# Residue replacements in a minibinder against a Halarchaeum DUF447 family protein

The target, a DUF447 family protein from Halarchaeum, had this sequence: MTEWPVSLRGVTESVVATEGPNDRWNVAALGLHAGDVVTAETWGRTRTRRNFERTGVGNVCFTRDPRFFVEAALAVCETDEPTFPEADARVRVDVTRREAAERDGTPWASWALEPTAVTVSEERVPLTNRGFAAVIEATVAASRLGVDAYDDAVLRRRLEHATAVARRCGGPAERDAIDRVHDLVERP

The starting design was a minibinder of 65 residues: MSFSEDDIYSPDFFDPFKLFRLAERLVNEGEPDEFAKYDEDDLENMLALTGDPKVKELVQKALRR

Predicted structure:
Amino acid sequence: MTEWPVSLRGVTESVVATEGPNDRWNVAALGLHAGDVVTAETWGRTRTRRNFERTGVGNVCFTRDPRFFVEAALAVCETDEPTFPEADARVRVDVTRREAAERDGTPWASWALEPTAVTVSEERVPLTNRGFAAVIEATVAASRLGVDAYDDAVLRRRLEHATAVARRCGGPAERDAIDRVHDLVERP
Amino acid sequence: MSFSEDDIYSPDFFDPFKLFRLAERLVNEGEPDEFAKYDEDDLENMLALTGDPKVKELVQKALRR
Repeated sequence: MTEWPVSLRGVTESVVATEGPNDRWNVAALGLHAGDVVTAETWGRTRTRRNFERTGVGNVCFTRDPRFFVEAALAVCETDEPTFPEADARVRVDVTRREAAERDGTPWASWALEPTAVTVSEERVPLTNRGFAAVIEATVAASRLGVDAYDDAVLRRRLEHATAVARRCGGPAERDAIDRVHDLVERP
Repeated sequence: MSFSEDDIYSPDFFDPFKLFRLAERLVNEGEPDEFAKYDEDDLENMLALTGDPKVKELVQKALRR
């Protein structure tokens, strides 16, 4: 039996690599929902969803590199290999669709993720860095800017707060990541 | 798609927004020829969220290539 190399609770941020039809790997953020079976959701017919449907396989990566997370979450990102020096662990999963629906005109699906292989590259003493957490929060706020359903003033206030925390509490990687968040959402 | 205020906290909403944002950036930076690098499924995803008529026009032009 293959088990997850981390203790999952609530929703854990990850980066998933999925093989596209062009022999390249799409890289995207993926929230992992804890439970008896670990699940994830896809909203829209994204590359992640299309690749799950086509292959039934994903490579879930756990990282403490905020720059890697920001690229996966906010940028359109492909690689030649599903392996990343930024990942502390990589979990090959079999992916099966649990449920699919259309929610207010948007395709939605829930996926069960079952580990089949685990590679742990780094084991680290668990620490909380408020700068890293702030990069995550900034990325969430930034991702939604310009979407009609959201109040941009609220999002910008959250982004400003998270930016200040990232710069004050983060190290160089967190400061580089927060700069990249702003670069990716800045309008000319 | 339901994007209520409660969805602002959801961890599940990165992917659909990044193609939308890319499309806006390409138009705003005067780079609409870059749409040729994206397949039909990506271009359809870009159209799903955009309300900007200029972005719609240029993405639809790329779909007809």

The site on the target included a largely nonpolar pocket lined by Ala29, Phe69, Ala73, Thr139, Val140 and Ser143. Around it lay aromatic surfaces at Trp43 and Tyr150, accessible backbone near Ala72 and Ala142, and basic side chains including Arg47, Arg50 and Arg187. The binder met this site chiefly through its first two helices, the loop between them and its fourth helix.

All structures and binding outcomes described here were computed rather than measured. Each mutant was compared with the parent, the best design at that point.

## F3V and I8W

The mutant carrying F3V and I8W came out behind in the prediction. Binder Val3 kept the phenylalanine's contacts with target Ala149 and Tyr150. In the first helix, Ile8 had rested against target Tyr150 and Leu155, whereas tryptophan reached Tyr150, Asp151 and Val154. Binder Asp7 lost its backbone hydrogen bond to target Arg144, suggesting that the larger ring may have displaced this segment.

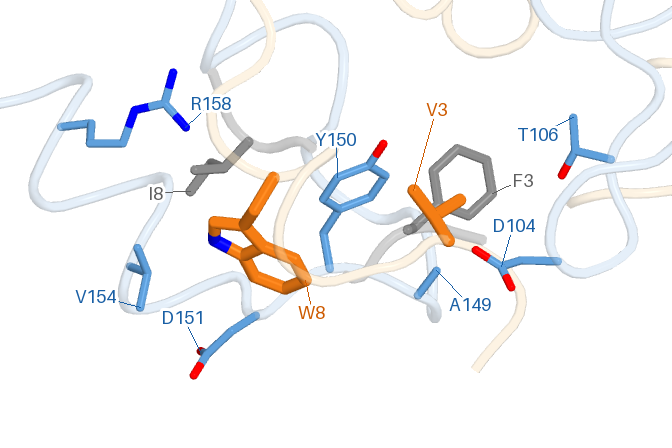
I8W and F3V near target Ala149, Tyr150 and Val154, with old side chains gray, new ones orange and target residues blue. Only one of the repeated predictions is pictured each time, with dashes for its possible hydrogen bonds; some don't hold up in repeat predictions, and the text doesn't count them.

## S2Y, S10D and D41Y

Together, S2Y, S10D and D41Y were far inferior by the score. In the parent, Ser2 touched target Asp104, the Ser10 backbone hydrogen-bonded to target Arg144, and Asp41 formed a salt bridge with target Arg50. Tyrosine cannot preserve that charge pair, but the mutant could not be placed reliably, leaving the cause uncertain.

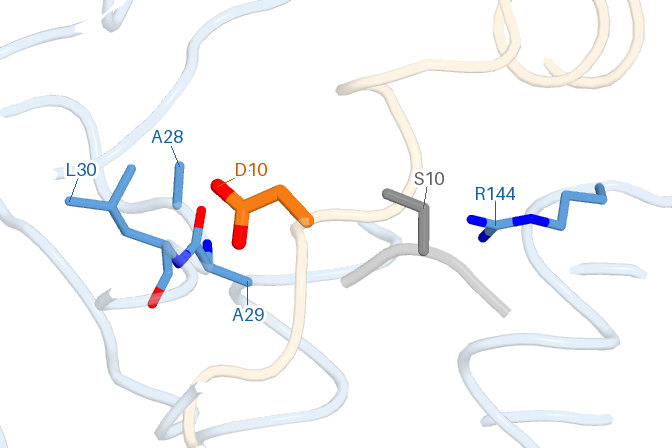
S10D near target Ala29 and Arg144, with the mutant laid onto the parent's pose.

## D7S, F13G and F14I

D7S, F13G and F14I were predicted to destabilize the complex greatly. The parent's Asp7 contacted target Arg144 and Tyr150, its Phe13 lay against target Trp43, and its Phe14 occupied the nonpolar pocket. No dependable arrangement emerged for the mutant. Glycine may have removed packing and loosened the loop, and beta-branched isoleucine may have fitted the pocket poorly.

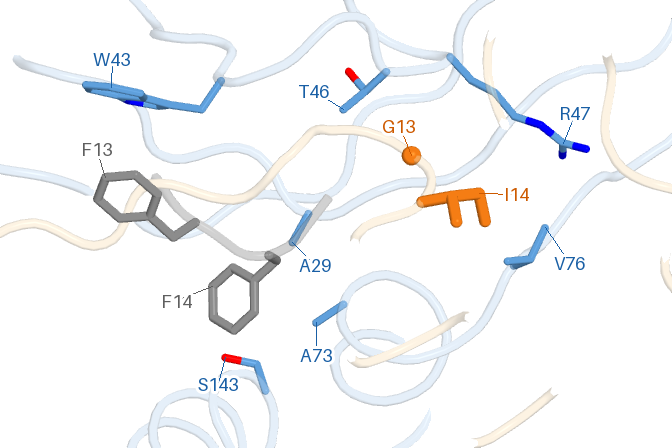
F14I and F13G near target Ala29, Trp43 and Ala73, with the mutant laid onto the parent's pose.

## E24R, D39R and D42I

With E24R, D39R and D42I, the mutant fell far behind in the prediction. Binder Glu24 had paired with target Arg187, and binder Asp42 with target Arg47 and Arg50, while binder Asp39 only grazed Arg50. Although the mutant's position was unresolved, removing acids and adding arginines opposite a basic surface plausibly turned attraction into repulsion.

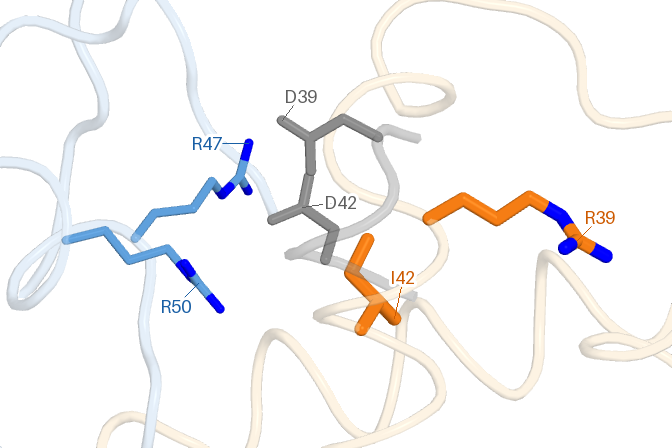
D42I and D39R beside target Arg47 and Arg50.

## P16L

P16L was superior by the score, and this mutant became the parent. Near the start of the binder's second helix, proline had touched target Trp43 and Thr46; leucine kept only the Trp43 contact. Binder Asp15 gained a hydrogen bond to target Thr46, although binder Phe3 and Asp7 lost contact with target Tyr150. Releasing proline's backbone constraint may have let the helix settle more favorably.

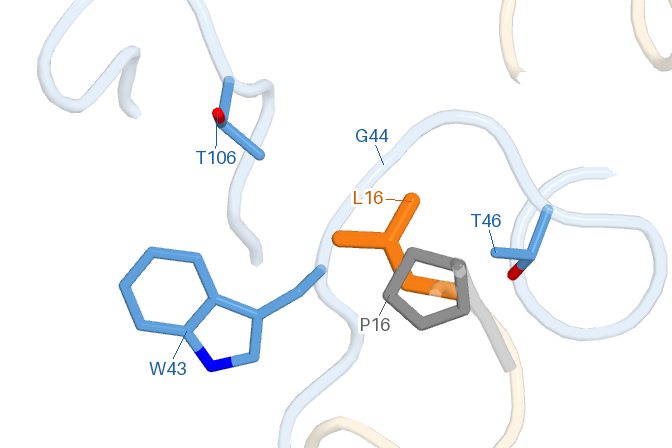
P16L beside target Trp43, Gly44 and Thr46.

## S2D and E5D

S2D and E5D left the prediction essentially level, and the parent was retained. Binder Ser2 had only brushed target Asp104, and binder Glu5 the target stretch from Ala149 to Asp151. Neither aspartate made a lasting contact, consistent with these peripheral side chains contributing little.

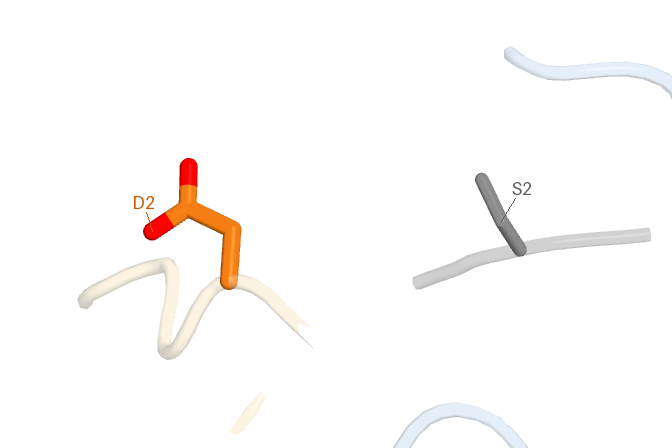
S2D, with the parent laid onto the new pose and no target residue close enough to draw.

## F14R

F14R was about equal to the parent by the score and was not kept. Arginine retained packing against target Ala73, Thr139, Val140 and Ser143, gave up Ala29 and Phe69, and added a salt bridge to Glu13 and a hydrogen bond to Thr139. These polar partners may have offset the cost of burying a charge and the contacts lost by binder Ile8 and Tyr9.

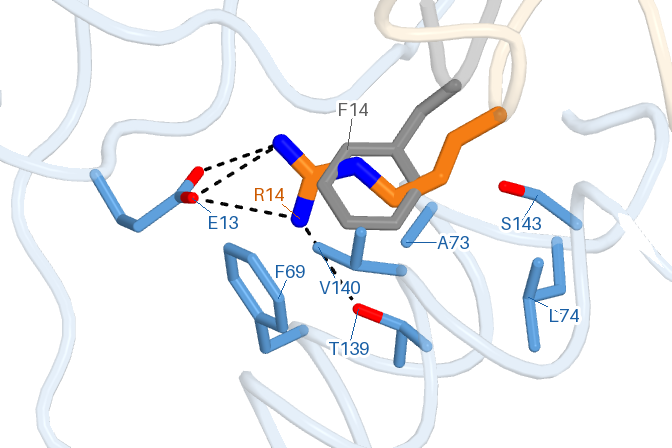
F14R among target Glu13, Ala73, Thr139 and Val140.

## R21Y and E29D

The pair R21Y and E29D was predicted to destabilize the complex. From the binder's second helix, Arg21 had hydrogen-bonded to the target backbone at Ala142, Ser143 and Leu145. Tyrosine preserved the packing but lost the bond to Ser143, and shortening binder Glu29 removed its contact with target Arg187. Either loss could have been responsible.

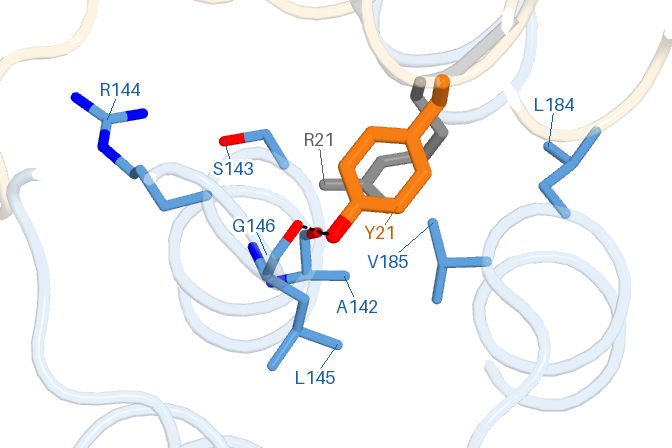
R21Y beside target Ala142, Ser143, Leu145 and Val185.

## M1Y and K18I

The mutant with M1Y and K18I proved far inferior by the score. Binder Met1 had touched target Thr106, while binder Lys18, in the second helix, hydrogen-bonded to the target backbone at Val27, Ala72 and Ala75. A lysine ammonium group suits clustered carbonyl oxygens, to which an isoleucine side chain cannot donate. This was a likely cause, though no trustworthy model of the complex was obtained.

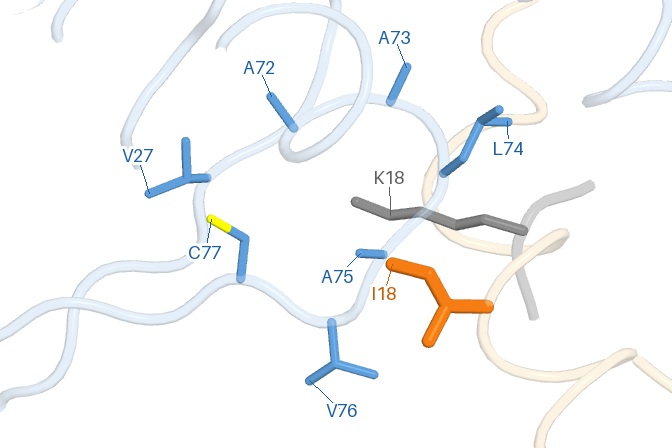
K18I near target Val27, Ala72 and Ala75.

## K18Y and R25K

K18Y with R25K came out far behind in the prediction. Binder Arg25 had rested on target Leu184, and binder Lys18 had supplied the hydrogen bonds just described. The mutant had no well-defined placement, but a rigid ring with one hydroxyl was probably a poor substitute for the flexible, charged lysine.

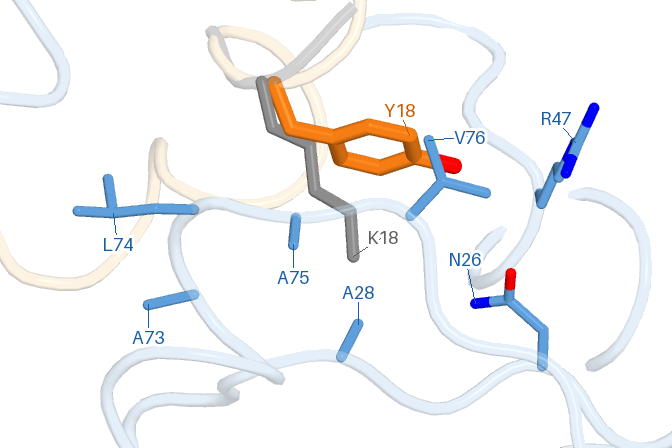
K18Y near target Ala73, Leu74, Ala75 and Val76.

## F20Y and D39S

F20Y and D39S gave a mutant inferior by the score. At binder position 20, tyrosine gained a hydrogen bond to the backbone of target Gly146 but lost phenylalanine's packing against target Val147. At binder position 39, a salt bridge with target Arg50 became a hydrogen bond. The new polar contacts apparently did not repay these losses.

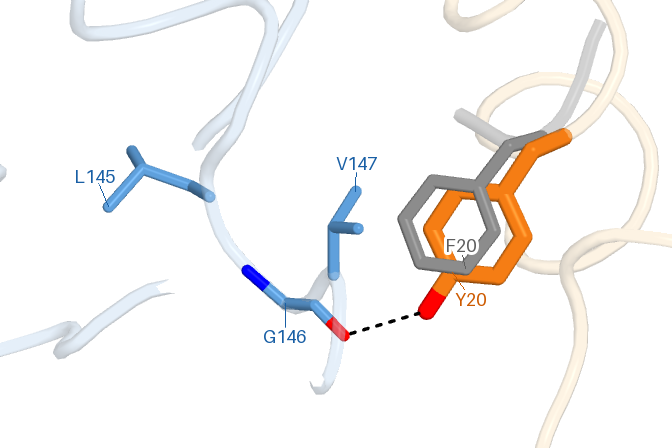
F20Y beside target Leu145, Gly146 and Val147.

## F13H, F14L and N28R

F13H, F14L and N28R were predicted to stabilize the complex, and all were carried forward. In the binder's loop, His13 kept a ring against target Trp43, and Leu14 occupied the pocket less extensively than phenylalanine, touching target Ala29, Thr139 and Val140. Binder Asn28 had scarcely reached target Pro188, whereas arginine packed against it and Arg187 and hydrogen-bonded to the Arg187 backbone. That longer reach may have helped, but no replacement was tested alone.

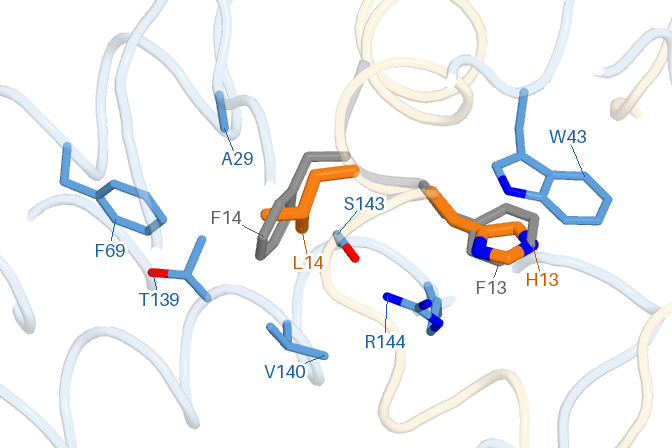
F14L and F13H among target Ala29, Trp43, Thr139 and Val140.

## F20M and N45D

The mutant bearing F20M and N45D came out ahead in the prediction and became the parent. Binder Met20 only skimmed target Val147, where phenylalanine had packed against both Gly146 and Val147. In the binder's fourth helix, marginal contacts of Asn45 with target Arg45 and Thr46 gave way to a salt bridge between Asp45 and target Arg50. The added charge pair was the more evident explanation, although the two effects were not separated.

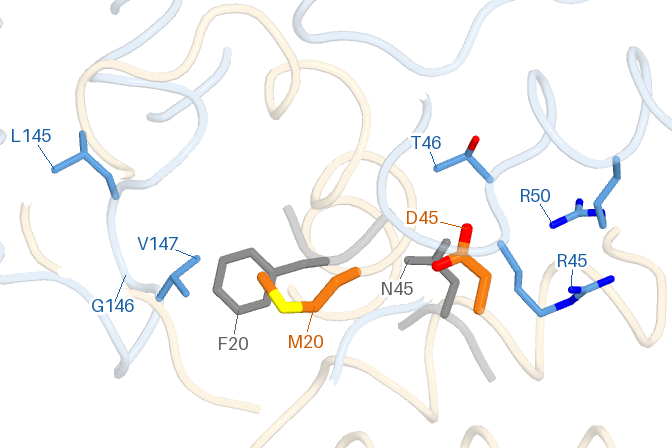
F20M and N45D with target Arg50, Gly146 and Val147.

## E24L and D42S

E24L and D42S were predicted to destabilize the complex severely. The salt bridges from binder Glu24 to target Arg187 and from binder Asp42 to target Arg47 and Arg50 disappeared, and the binder shifted. Its Asp7 now paired with target Arg144 and Arg158, evidently without compensating. One or both of the lost acids probably helped to hold the binder's orientation.

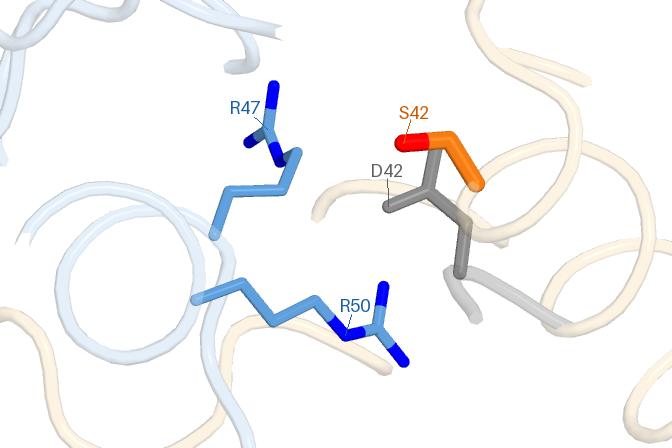
D42S beside target Arg47 and Arg50.

## D12N and F17N

The combination of D12N and F17N was far inferior by the score. Binder Asn12 kept the hydrogen bond to target His33 and exchanged a like-charge approach to target Glu41 for a hydrogen bond, seemingly a benefit. Binder Asn17 bonded to the backbone of target Ser143 and still touched Val147, but lost phenylalanine's packing against target Arg144 and Tyr150. Removal of the ring was therefore the likelier cause.

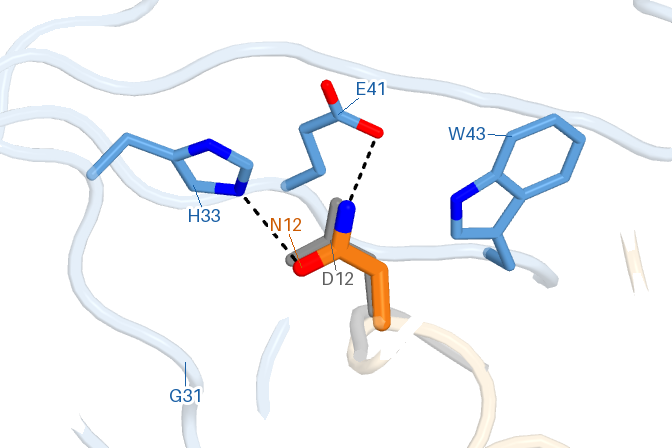
D12N near target His33, Glu41 and Trp43.

## S2A, K18M and D41F

S2A, K18M and D41F put the mutant far behind in the prediction. In the parent, Ser2 shared a backbone hydrogen bond with target Asp104, and Asp41 lay against target Arg50. Methionine approximates the shape of binder Lys18 but cannot reproduce its hydrogen bonds to the target backbone. With no reliable placement, that explanation remained an inference.

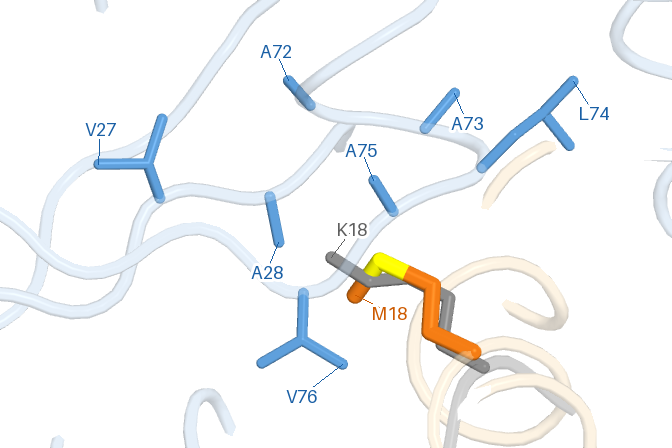
K18M near target Val27, Ala72 and Ala75.

## The resulting design and the target's preferences

The best design carried F13H, F14L, P16L, F20M, N28R and N45D. It was far superior to the starting design by the score, and its interface was predicted with confidence.

Its sequence was: MSFSEDDIYSPDHLDLFKLMRLAERLVREGEPDEFAKYDEDDLEDMLALTGDPKVKELVQKALRR

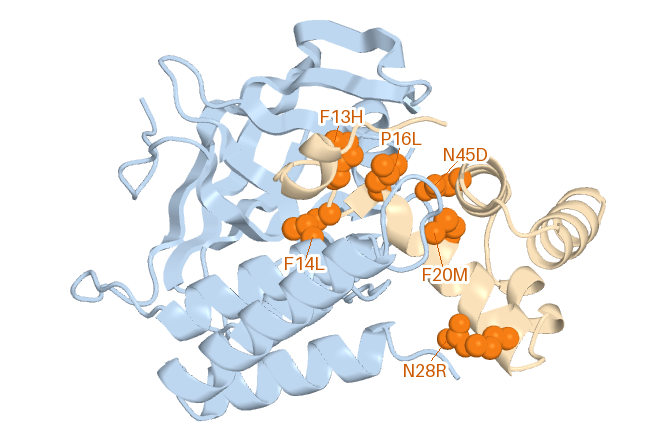
The whole final complex, with the target pale blue, the binder pale orange and side chains that differ from the start as orange spheres.

The predictions favored an interface centered on the binder's loop and second helix. Lys18 and Arg21 supplied hydrogen bonds to the target backbone, and Phe17 a ring against target Arg144, Val147 and Tyr150. The target pocket accepted leucine or phenylalanine at binder position 14, and tolerated an arginine that reached target Glu13. Target Trp43 was suited by a ring at binder position 13 and leucine at 16. Around this core, the favored binder presented acids to target arginines, with Glu24 facing Arg187, Asp42 facing Arg47 and Arg50, and Asp45 facing Arg50, while its Arg28 reached target Pro188.

The predictions disfavored mutants that replaced binder Lys18, removed Glu24 and Asp42 together, put a small polar residue at position 17, placed an aromatic at 41, or combined glycine at 13 with isoleucine at 14. Each of these changes came with other replacements, so their individual costs remained uncertain.